Substitutions in a minibinder against a Parabacteroides DUF3244 protein

The target was a DUF3244 domain-containing protein from Parabacteroides.

Target sequence: MKTIKKLGNLILILTISLPCFAKKKVEFKGDFRKWIKTSTSEIPIHGWVEDNNKDLLLEFSTNLGTVQVTVTNSEGEIVYNQSIVTKPSVVISLDEEIREGATVSITDGKNLVYGEI

Starting binder sequence: SDEHLSLDELIRKIEEYLAILRQSSSSKVRSAATTWQRQLNIIKENRREPRPMAMMLYKNVKRNARRELAARAAAQ

Predicted structure:
Amino acid sequence: MKTIKKLGNLILILTISLPCFAKKKVEFKGDFRKWIKTSTSEIPIHGWVEDNNKDLLLEFSTNLGTVQVTVTNSEGEIVYNQSIVTKPSVVISLDEEIREGATVSITDGKNLVYGEI
Amino acid sequence: SDEHLSLDELIRKIEEYLAILRQSSSSKVRSAATTWQRQLNIIKENRREPRPMAMMLYKNVKRNARRELAARAAAQ
């Protein structure tokens, strides 16, 4: 018969590590950075929707000065439209959930990037 | 589907929809039109990937212009 050396006590500990605990990344496009002539530089802006689905985390890897951030909900309404002074980490809290179909636009008046949720 | 529209067609349609929104009786809608006009102006001056940005803007302004026209029709 089969000789199995393990006595069958493999305890599979299922740790529920759901992707829903991870932040949803906002993929920015449209990088109109006139200061960089090559395409090798990364967009210096990263964004995530926090687990509560109401907070938009923006990370600026360099000082972009003052930028206007515009958020539309999945219905197309502007739910946020403010100028902010860029910092390494900025949290924008909305009055409603950020659902699929929402958009984020960021501009310094020369460049414009956008992301869809 | 609007996925086939060229950059020039997108710009023209965005401008048409913004003209509708600028005439809204709602100051919130007129302010949105100003914000989107600013974004359009940047798109028109930039040469790096303008069509995807124009498509995103187009979807937003189109939806709002249609909502505005429906609201005007309901108020008559």

All the structures and binding outcomes here were computed, not measured.

We begin with W36->V and I42->N, in the binder's second helix, which together appeared to impair predicted binding severely. W36 had rested against target I78, and I42 against target G109. The variant could not be placed reliably on the target. Losing hydrophobic surface may explain that, though we cannot separate the two substitutions.

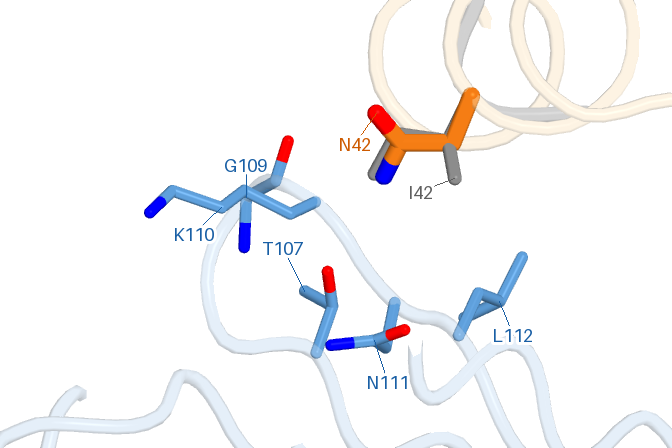
I42->N overlaid on the earlier pose near target G109 and L112, with the old side chain gray, the new one orange and target residues blue. Throughout, dashed lines are the polar contacts of just the one model drawn; a bond that most other predictions lack is treated as absent in the text.

With P52->V and M56->H, in the third helix, the modelled interaction was essentially unaffected. H56 kept the contact with target Y114 and added a hydrogen bond to target E116. Perhaps offsetting this, hydrogen bonds disappeared from the backbone of position 52 to target Y114 and from binder N60 to target T103. The parent sequence, meaning the best design so far, stayed unchanged.

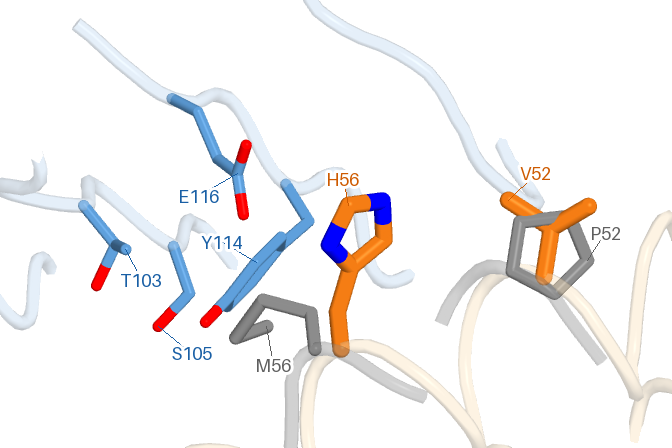
P52->V and M56->H beside target T103, Y114 and E116.

The variant with T35->R in the second helix and R48->K in the following loop was predicted to bind far more weakly than the parent sequence. T35 had hydrogen-bonded to target N81, and R48 had leaned on target F32. No dependable complex emerged, so the cause remained unclear.

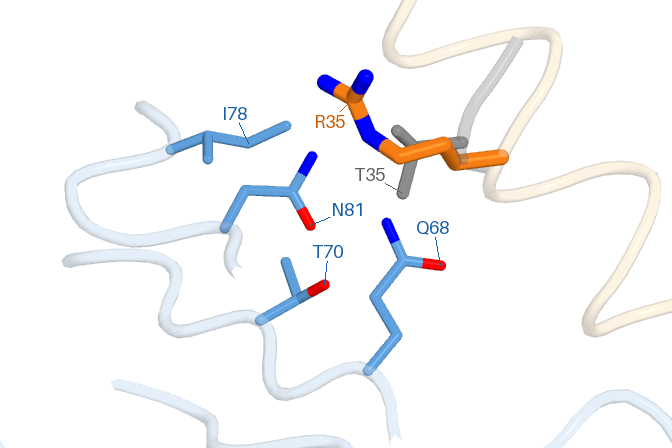
T35->R near target T70, I78 and N81.

E49->N, in that loop, appeared to have little effect on computed binding and was not kept. The glutamate had only grazed target G30, and asparagine made no lasting contact, so there was probably little to lose.

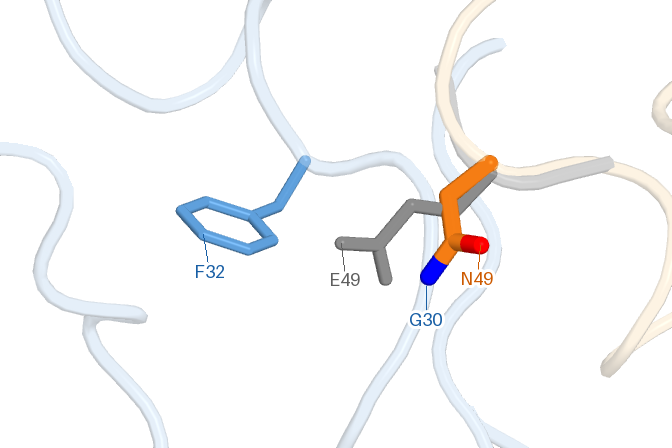
E49->N beside target G30 and F32.

Under the loop substitutions N46->F and R47->K, the predicted interaction was disfavoured. Neither original residue had held a steady contact, whereas F46 lay against target D31 and L112, and K47 brushed target D31. These added contacts did not explain the decline.

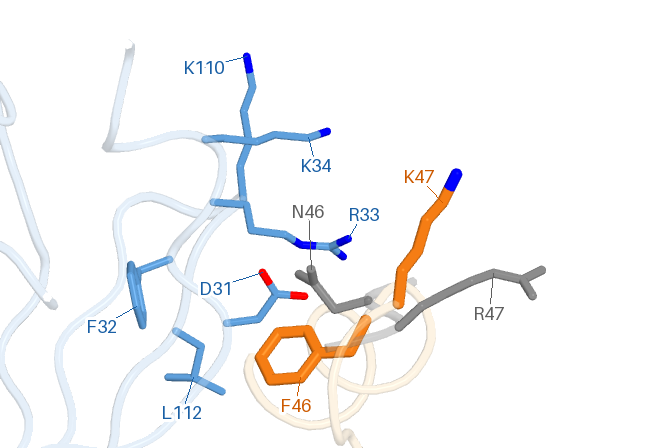
N46->F and R47->K near target D31, R33 and L112.

The variant carrying T35->I and E49->D was expected to bind more strongly than the parent sequence. Isoleucine exchanged threonine's hydrogen bond to target N81 for a packing contact, while D49 had no stable partner. Binder Q39 also gained packing and a hydrogen bond with target Y114, and binder P52 reached target K29. Isoleucine is branched like threonine but nonpolar, which may have suited the surface near target I78. Both substitutions went forward.

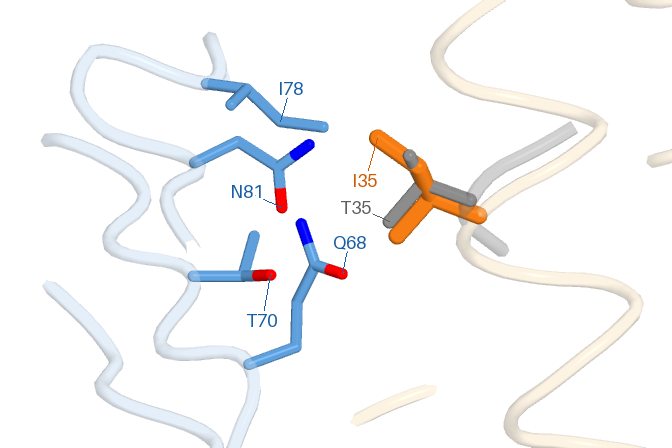
T35->I beside target T70, I78 and N81.

N46->K in the loop and N60->Q in the third helix appeared to impair modelled binding. In this parent, N46 touched target D31, a contact that lysine lost. N60 had met target T72 and hydrogen-bonded to target T103, but glutamine only skimmed them, possibly because its extra carbon misplaced the amide. Either loss could have mattered.

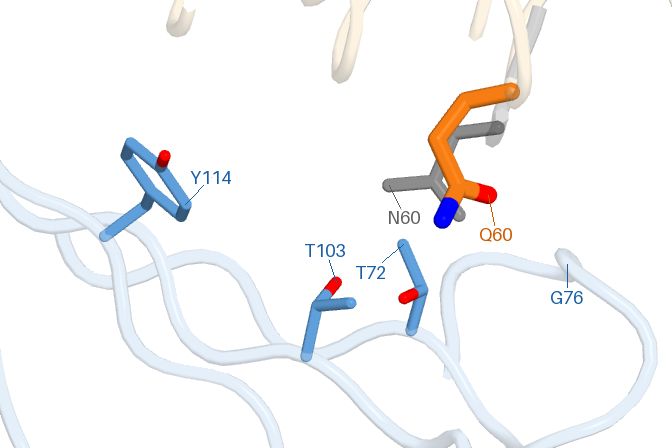
N60->Q near target T72 and T103.

With D49->E in the loop and N64->L in the third helix, the predicted interaction was favoured. The restored glutamate, like the aspartate, had no persistent contact. L64 gave up a hydrogen bond to the backbone of target G76 and nestled against that residue instead. Glycine leaves its backbone exposed, plausibly offering leucine a surface to cover. Binder A32, W36 and R63 gained contacts too, and this variant became the parent sequence.

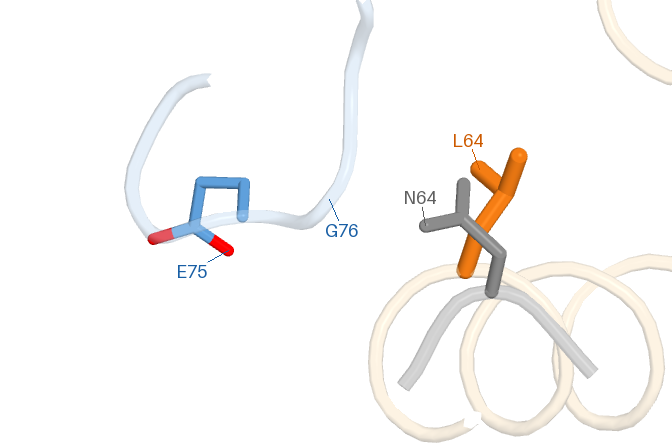
N64->L beside target E75 and G76.

The second-helix variant I35->L with I42->W was predicted to bind far more weakly than its parent. L35 kept target I78 but traded target N81 for T70. W42 reached further than isoleucine, adding target D31 and N111 and a hydrogen bond to the backbone of target G109. Yet binder Q39 and I43 lost their packing against target L112, suggesting that the large ring displaced its neighbours.

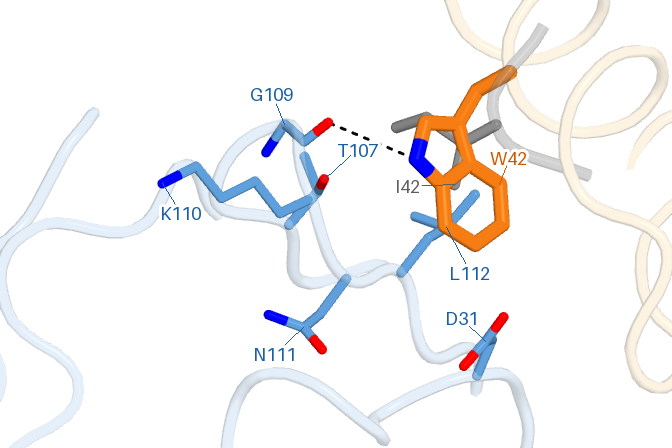
I42->W among target D31, G109, N111 and L112.

I35->T with the third-helix substitution M53->Y appeared to impair computed binding greatly. Threonine recovered its hydrogen bond to target N81. M53 had fitted against target G30, L112 and Y114, and tyrosine lost G30. A rigid ring may have fitted less well than flexible methionine, although the threonine could also have contributed.

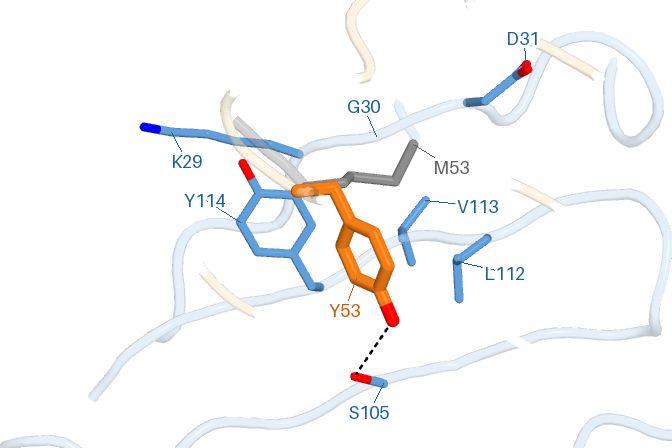
M53->Y near target G30, L112 and Y114.

When I35->T came instead with R67->E, in the third helix, the modelled interaction was strongly disfavoured. T35 again bonded to target N81. R67 had formed salt bridges with target E75 and E77, and glutamate replaced these with a negative charge close to E77. Repulsion was a likely contributor, though it was not tested alone. Binder W36 and Q39 also lost some packing.

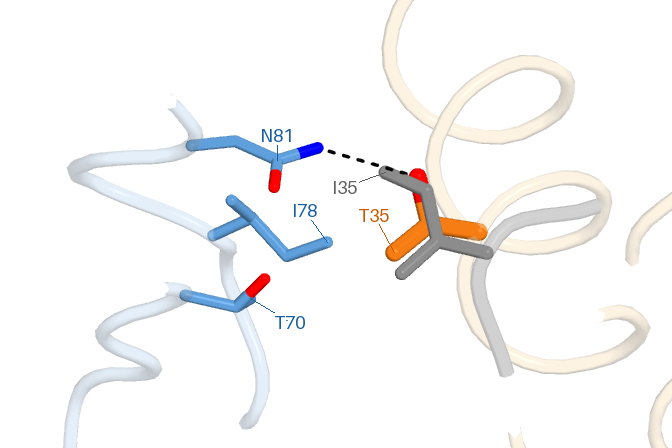
I35->T beside target T70, I78 and N81.

The loop variant N46->A was expected to bind more strongly than the parent sequence. Alanine retained the contact with target D31, while binder E49 gained target K29 and binder R47 met target R33, despite their like charges. Binder W36 lost target T72. A smaller side chain may have let the loop settle closer, consistent with the poorer variants containing phenylalanine or lysine here. The alanine was carried forward.

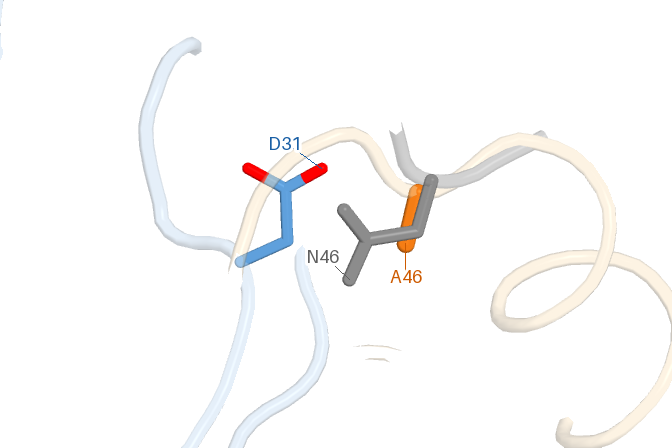
N46->A next to target D31.

Q39->V and M53->N, in the second and third helices, appeared to impair predicted binding severely. Q39 had hydrogen-bonded to target S105 and Y114, and both original residues had covered target L112 and Y114. No trustworthy pose remained. Valine cannot make those side-chain bonds, and asparagine is shorter and more polar than methionine, so either could have undermined this patch.

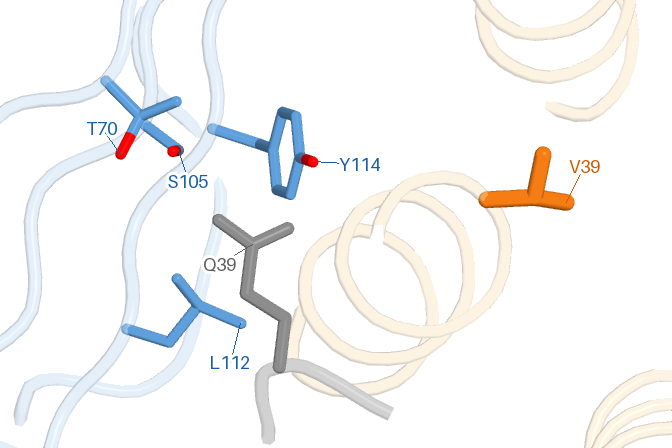
Q39->V overlaid on the earlier pose near target S105, L112 and Y114.

Under M56->N, in the third helix, the computed interaction was largely unaffected. Methionine had spanned target Y114, G115 and E116. Asparagine kept Y114 and hydrogen-bonded to target T103, while binder Q39 lost its hydrogen bonds and binder I35 gained target N81. Gains and losses may have balanced, and the parent sequence stood.

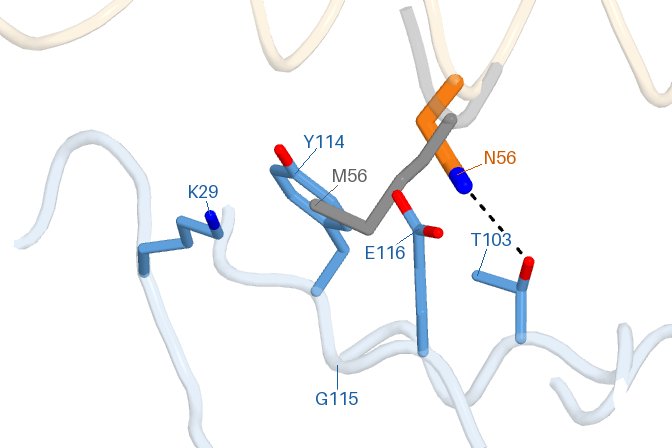
M56->N near target T103, Y114, G115 and E116.

The variant with Q39->E and E49->N was predicted to bind on a par with its parent and was not adopted. Glutamate, similar in shape to glutamine, preserved the hydrogen bonds to target S105 and Y114. N49 lost target K29 but still bonded to the backbone of target G30.

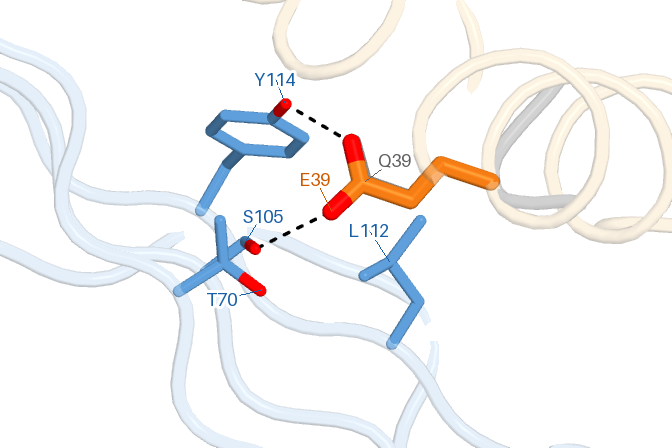
Q39->E beside target S105, L112 and Y114.

E49->D alone appeared to leave modelled binding about the same and was not kept. The shorter acid preserved the contacts with target K29 and G30, including the backbone hydrogen bond. This suggested that positions 35 and 64 had driven the earlier paired gains, although the surrounding sequence had since changed.

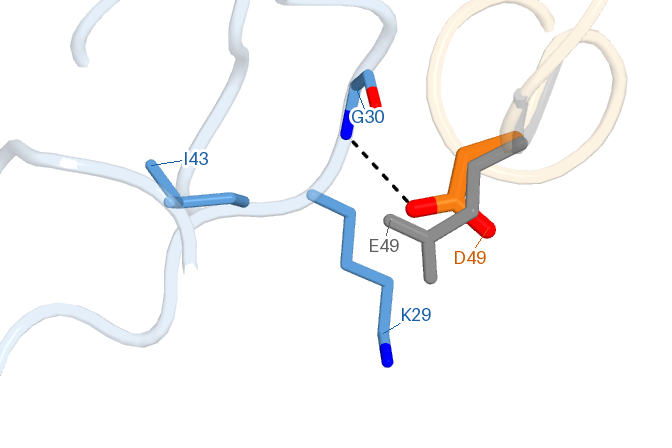
E49->D near target K29 and G30.

The best design overall therefore carried T35->I, N46->A and N64->L. Its interface was modelled with confidence, and its predicted binding was far better than that of the start.

Final binder sequence: SDEHLSLDELIRKIEEYLAILRQSSSSKVRSAATIWQRQLNIIKEARREPRPMAMMLYKNVKRLARRELAARAAAQ

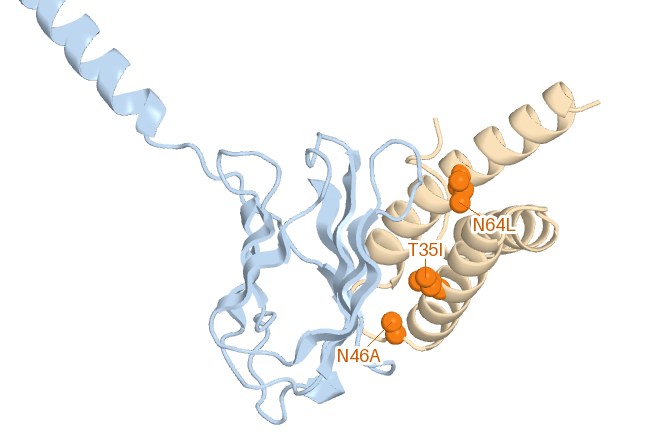
The whole final complex, with the target pale blue, the binder pale orange and side chains that differ from the start as orange spheres.

So what did this target want from a binder? At the centre, the predictions favoured covering target L112 and Y114 with binder I42, I43 and a flexible M53, plus a hydrogen-bonding glutamine or glutamate at 39. Alongside, they favoured hydrophobic I35 and W36 against target I78, leucine at 64 against target G76, and a small alanine at 46 beside target D31. The best models also retained binder N60 for target T103, R48 for target F32, and a positive R67 near target E75 and E77. Binder positions 49 and 56 tolerated the polar replacements tried.

The predictions argued against bulky rings at binder positions 42, 46 and 53, shorter side chains at 36, 39 and 53, and a negative charge at 67. Each of those warnings came from paired substitutions, so we should hold them more loosely than the preference for alanine at 46.